# Fitting a minibinder to a strand edge of a DUF111 protein

An exposed β-strand edge offers backbone hydrogen bonds, but water satisfies those too, and at this site charged side chains sit right beside oily ones. A binder has to pair with the backbone and cover nonpolar surface without stranding a charge. The target is a DUF111 family protein from Chloroflexota, possibly just one domain of it, and the binder has 70 residues. All structures here are computer models, and the effects on binding are predicted from them, not measured.

Target sequence: MTGWGHANIEADPGALVRRATQGDADPERILLVVRRVEDGAILLARWPDAPQPMLLSLDTPHPDEGFEDGIARVLRARFSVIAHTPRLHAERLPVRMRHQVKGSDTTGFLRVAAVEVSGEPAPDGALAGIDALPAHEAARALSTDLERRALALGLDLLG

Starting binder: MKFLKEYEFNGRTVRVYESAGGFLRFEYADDGRLLTEEEVEEFLENVEDDDLDDFFWEFDEKNKMIRIIR

Folding the sequences together gives this model.
């Protein structure tokens, strides 16, 4: 019996480690808005068999890995780019949540971080590619209103 | 997309498929119709599977799928 999102869990080793570890704080999901300094393009991940490109995400970092270090690790691993100092938006986005335990609250919250990167993006072995798009094209390429809202918040941070 | 599993839902069988990026497609096995957003929400609230974890999700209107955000 396997849980849904198994392939995504295996592609994010940090998420697997936090899931298996006792005593971790409740994970806080962060959506990443990534802008390349060289031309202002928004970088989106293209996963195998996915119908649309996506923003990368990051679980709340492990206690010995700060939020900034976690973002840098993910971006180096997934996109082979060098992250500059990220900014975290104060607004939390409501998102629907499925709980294993019935009767639990079905609303969770995401945060949005924005980060500029330098370097020529290259996908790791798990990705099918990376789209580098002007912001308005990135908005049209994203598949959900949630991600489009996240992009808007990230762009607000970056100015 | 990769077939994951079938579930019983409101007297019908639902087939679940997944991509590597966490997109999930839900269709009725008997006629191939994709579940609507409302049907997916009800399904996710009621599905019983001890191996499923908690997850955040959003509905993709264009593709009639959900995106899991872990």
């Amino acid at each position: 019996m396997t849980g849904w999102g198994h392939a995504n869990i295996e592609a994010d080793p940090g998420a697997l480690v936090r899931r298996a570890t006792q005593g971790d704080a409740d994970p806080e999901r962060i959506l990443l808005v990534v802008r390349r300094v060289e031309d202002g393009a928004i970088l989106l991940a293209r996963w195998p068999d996915a119908p649309q490109p996506m923003l990368l995400s990051l679980d709340t970092p492990h206690p010995d890995e700060g939020f900034e270090d976690g973002i840098a690790r993910v971006l180096r691993a997934r996109f082979s780019v060098i992250a500059h100092t990220p900014r975290l938006h104060a607004e939390r986005l409501p998102v629907r949540m499925r709980h294993q335990v019935k009767g639990s609250d079905t609303t969770g919250f995401l945060r949005v971080a924005a980060v500029e990167v330098s370097g020529e993006p290259a996908p790791d072995g798990a990705l099918a590619g990376i789209d580098a798009l002007p912001a308005h094209e990135a908005a049209r390429a994203l598949s959900t209103d949630l991600e489009r809202r996240a992009l808007a918040l990230g762009l607000d941070l970056l100015g | 997309m990769k077939f994951l599993k079938e579930y019983e839902f409101n007297g019908r069988t639902v087939r679940v498929y997944e991509s590597a990026g966490g997109f999930l497609r839900f269709e009725y096995a008997d006629d191939g119709r994709l579940l609507t957003e409302e049907e997916v929400e009800e399904f996710l609230e009621n599905v019983e599977d001890d191996d499923l974890d908690d997850f955040f999700w959003e509905f993709d209107e264009k593709n009639k799928m959900i995106r899991i955000i872990r």

Each design makes one edit to the parent sequence, meaning the best so far, and is compared with it.

## The rim and the paired strand

N46E changes Asn46 in the binder's helix, which only grazes the target's Lys102. The predicted effect is neutral. Glutamate stays just as marginal and forms no salt bridge, so opposite charges being nearby is apparently not enough.

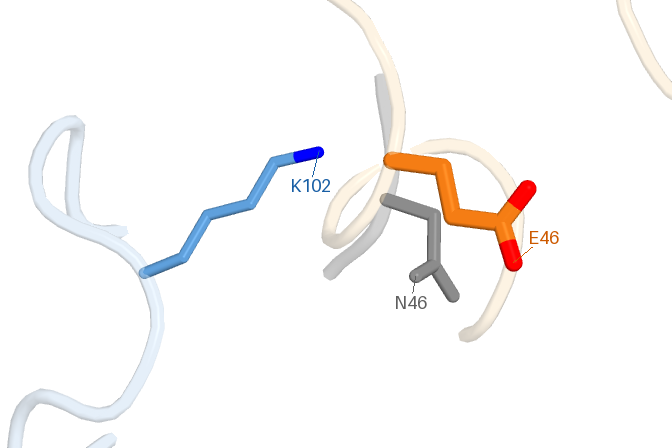
N46E beside the target's Lys102, with the old side chain gray, the new one orange and target residues blue. These views use one predicted model apiece and draw its polar contacts as dashes; the text counts only contacts that most of the models share.

S19A removes the hydroxyl from Ser19, a residue in the binder's second strand that rests against the target's Asp49. Predicted binding hardly moves. Alanine makes the same contact, suggesting that the hydroxyl contributes little.

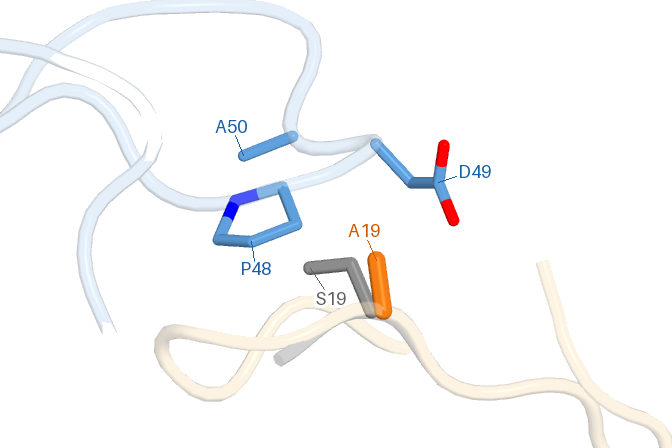
S19A with the target's Pro48, Asp49 and Ala50.

W57Q falls in the binder's fourth strand, where Trp57 pairs its backbone with the target's Arg96 and packs against Arg96 and Met97. The predicted effect is strongly negative. Glutamine keeps the backbone pairing but leans on the target's Arg98 instead, and the pose shifts. The broad indole ring probably steadies the paired strands in a way a thin, polar side chain cannot.

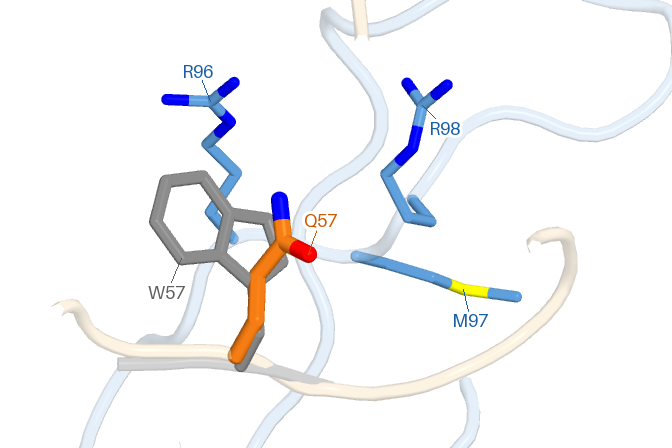
W57Q with the target's Arg96, Met97 and Arg98.

## The helix facing Arg96 and Lys102

In E41Q, the binder's helix gives up the charge of Glu41, which forms a salt bridge with the target's Arg96. This has no appreciable predicted effect. Glutamine still hydrogen-bonds to the arginine, which seems an adequate substitute.

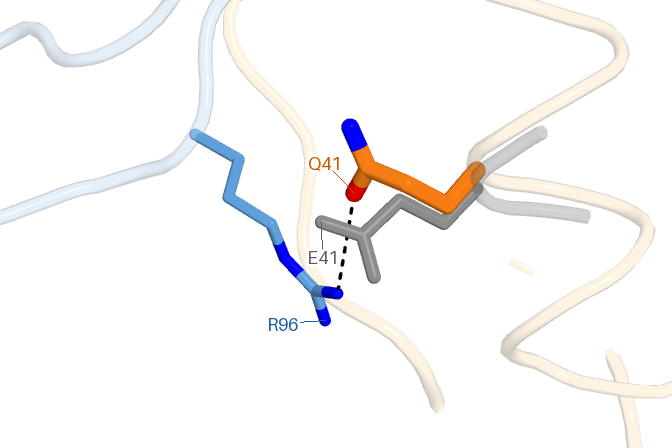
E41Q and the target's Arg96.

One turn along, E45K reverses the charge of the binder's Glu45, which lies at the very edge of contact with the target's Lys102. The prediction is essentially unchanged. The new lysine is equally distant, and water likely screens either charge.

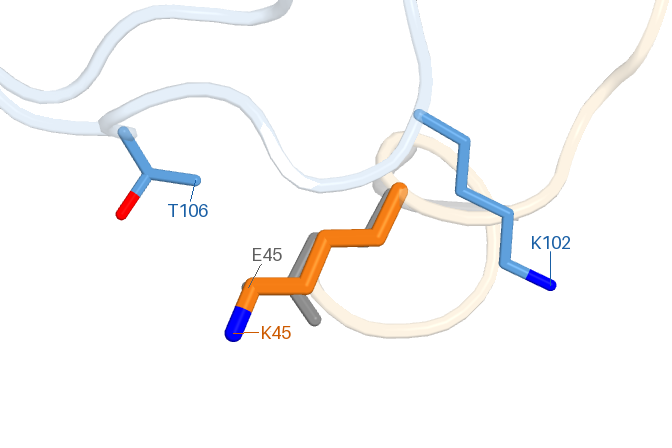
E45K near the target's Lys102 and Thr106.

E37G removes the side chain of Glu37, another helix residue of the binder salt-bridged to the target's Arg96. Here the predicted effect is negative. Glycine has no lasting target contact, and hydrogen bonds from the binder to the target's Arg98, His99 and Gln100 disappear. The lost bridge may be responsible, but glycine also tends to destabilize helices, and this design cannot separate those causes.

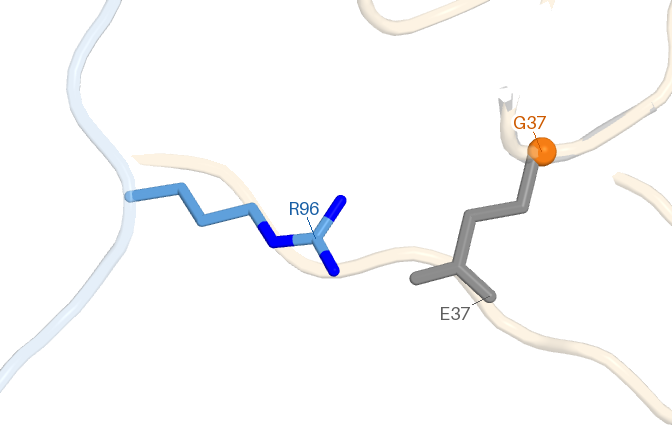
E37G and the target's Arg96.

## Strands, loops and helix around the site

E18V replaces Glu18 in the binder's second strand, which hydrogen-bonds to the backbone of the target's Gly5 and His6. The predicted effect is neutral. The pose shifts, valine meets the target's Pro13, and the binder's Leu4 and Tyr7 leave the target's Trp4. New packing may offset what is lost.

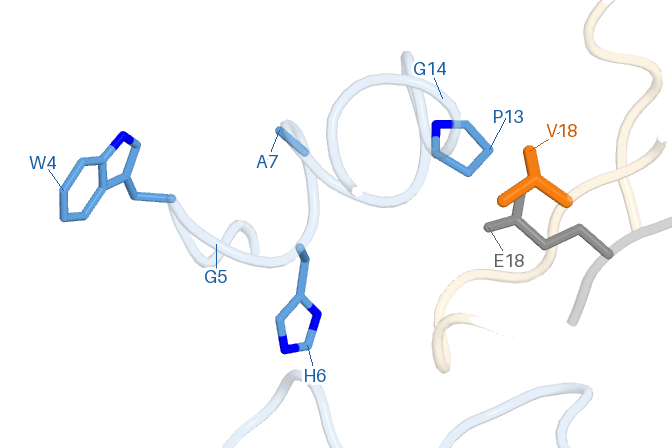
E18V with the target's Trp4, Gly5, His6 and Pro13.

D54R reverses a charge in the binder's loop before the fourth strand, where Asp54 hydrogen-bonds to the target's His99 and the backbone of Gln100. The design is predicted to do about as well as the parent sequence. Arginine lies along the target's Pro27, Met97 and His99, apparently trading hydrogen bonds for packing of similar worth.

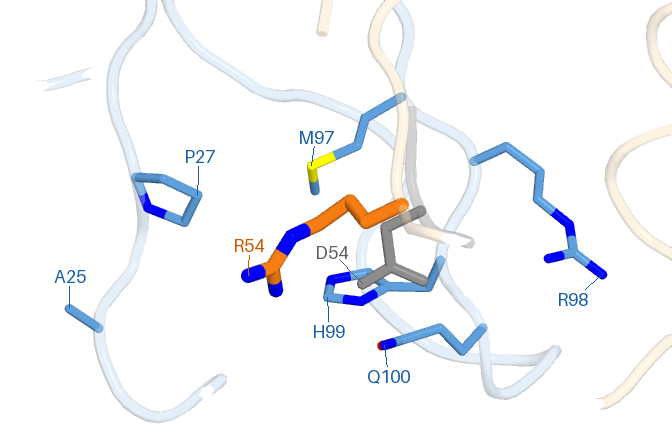
D54R with the target's Pro27, Met97, His99 and Gln100.

E45Y puts a ring in place of the binder's Glu45, at the fringe of the target's Lys102. No real change is predicted. Tyrosine reaches the target's Thr106, but this contact is probably too exposed to count for much.

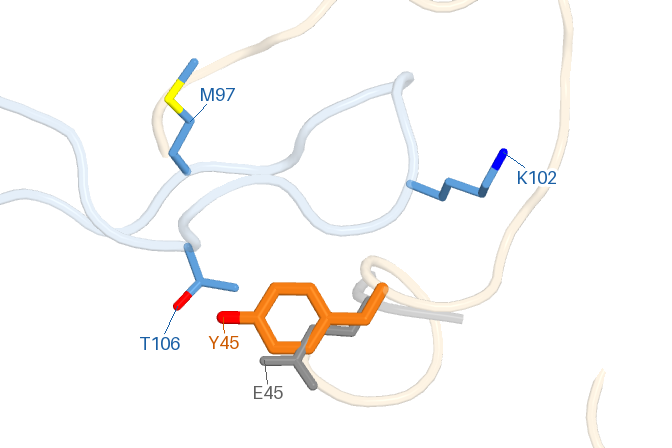
E45Y with the target's Met97, Lys102 and Thr106.

R67K swaps one base for another in the binder's fifth strand, where Arg67 packs on the target's Met54 and forms a salt bridge with Glu147. The predicted effect is negligible. Lysine preserves both interactions, so a long chain with a positive tip seems sufficient.

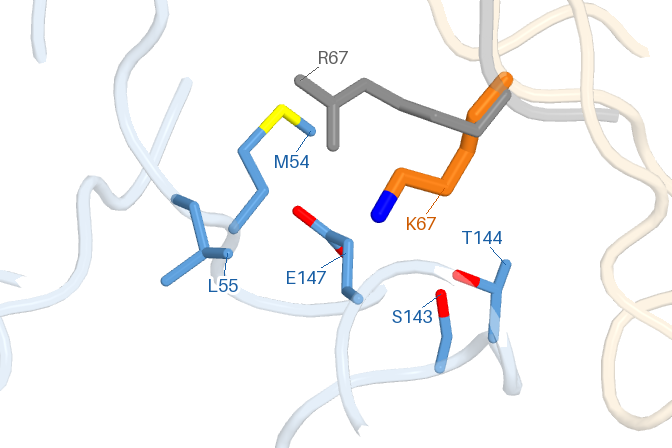
R67K with the target's Met54 and Glu147.

D51N neutralizes the binder's loop residue Asp51, which touches the target's Met1. Predicted binding stays level. Asparagine makes no persistent contact, implying that this touch at the target's terminus is worth little.

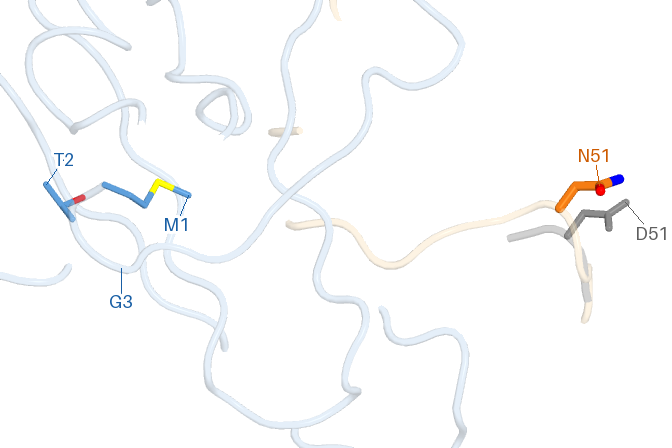
D51N near the target's Met1, Thr2 and Gly3.

L4A trims Leu4 in the binder's first strand, one of several residues packed around the target's Trp4. The predicted effect is neutral. Alanine still reaches the ring and the binder's Glu18 now packs on it too, perhaps making up for the missing bulk.

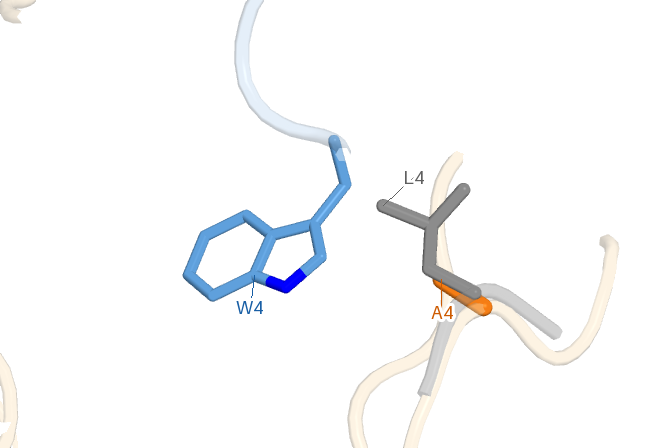
L4A and the target's Trp4.

A20V enlarges Ala20, a binder loop residue that packs on the target's Pro48 and shares a backbone hydrogen bond with it. The predicted effect comes out negative. Valine touches the target's Trp47 as well as Pro48, but the hydrogen bond is gone. A β-branched side chain may fit this tight loop poorly, despite reaching more of the target.

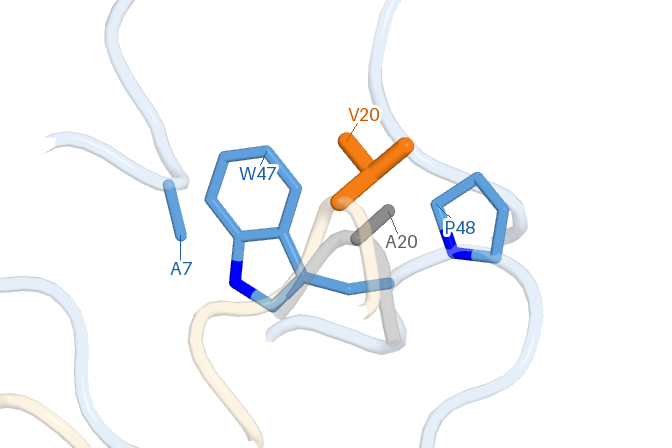
A20V with the target's Ala7, Trp47 and Pro48.

N46Y returns to the binder's Asn46 and its glancing contact with the target's Lys102. The prediction shows little difference. Tyrosine finds no stable partner on the target, consistent with a position that mostly faces water.

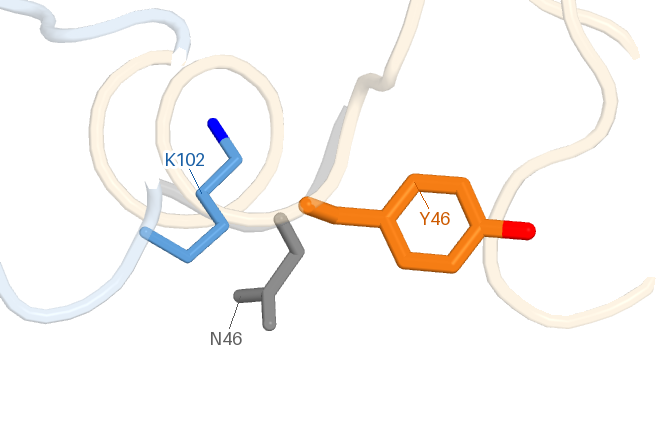
N46Y near the target's Lys102.

## The central strand and its neighbors

F23Y adds a hydroxyl to Phe23 in the binder's third strand, whose ring packs on the target's Ala50, Pro51 and Met54. The predicted effect is positive, and this design becomes the parent sequence, the first edit to be carried forward. Tyrosine gives up Ala50, stays on Pro51 and Met54, and hydrogen-bonds to the target's Ser143. It likely suits a spot where nonpolar surface ends in a polar partner.

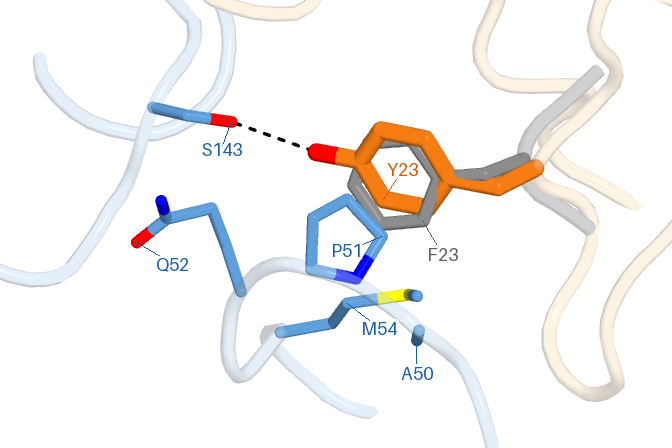
F23Y with the target's Ala50, Pro51, Met54 and Ser143.

D53G, made on top of F23Y, removes the side chain of the binder's loop residue Asp53, which scarcely reaches the target's Thr2 and Arg98. Its predicted effect is positive, so it joins the parent sequence. The glycine backbone hydrogen-bonds to the target's Arg98 and Gln100, and the binder's Asp50 also bonds to Gln100 through its backbone, while the binder's Leu4 and Tyr7 let go of the target's Trp4. Glycine allows backbone angles that other residues resist, which probably lets the loop settle against the target.

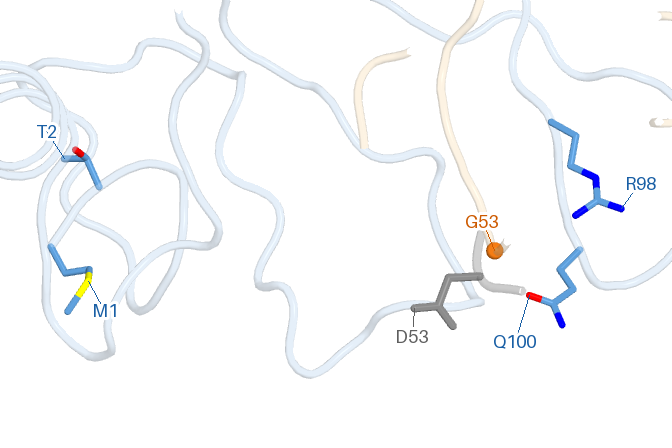
D53G with the target's Thr2, Arg98 and Gln100.

F56L shrinks Phe56 in the binder's fourth strand, which lies on the target's Arg29, Val95, Met97, Gly108, Phe109 and Leu110. The predicted effect is neutral, and the parent sequence stands. Leucine covers the same patch except for Phe109, suggesting that nonpolar bulk matters more here than aromaticity.

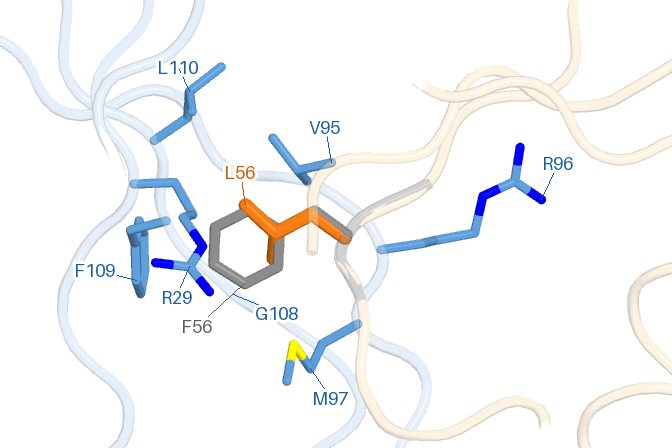
F56L with the target's Arg29, Val95, Met97, Gly108, Phe109 and Leu110.

## What this target wants

The best design overall is F23Y+D53G, predicted to bind far better than the starting binder, with a confidently modelled interface.

Final binder: MKFLKEYEFNGRTVRVYESAGGYLRFEYADDGRLLTEEEVEEFLENVEDDDLGDFFWEFDEKNKMIRIIR

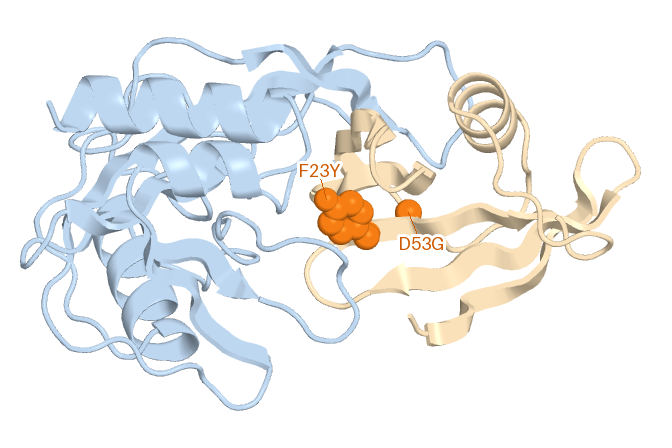
The final complex, with the target pale blue, the binder pale orange and side chains that differ from the start as orange spheres.

The predictions favor a binder strand that pairs with the target's Arg96 and Arg98 through Trp57 and Phe55. Binder position 57 does far better with tryptophan than glutamine, while position 56 accepts phenylalanine or leucine on the patch around the target's Val95, Met97 and Leu110. Leading into that strand, glycine at 53 lets the backbone reach the target's Arg98 and Gln100.

On the flank, the models favor tyrosine at binder position 23, spanning the target's Pro51, Met54 and Ser143. Arginine or lysine at binder position 67 serves the target's Glu147, and glutamate or glutamine at 41 serves its Arg96.

The predictions also argue against valine at binder position 20 and glycine at 37. Glycine thus helps in one loop and hurts in the helix, although the final model no longer shows Glu37 bridging to the target. Expect little from charges or rings at the binder's peripheral positions 45 and 46. Packing around the target's Trp4, prominent at the start, is absent from the best design and appears dispensable.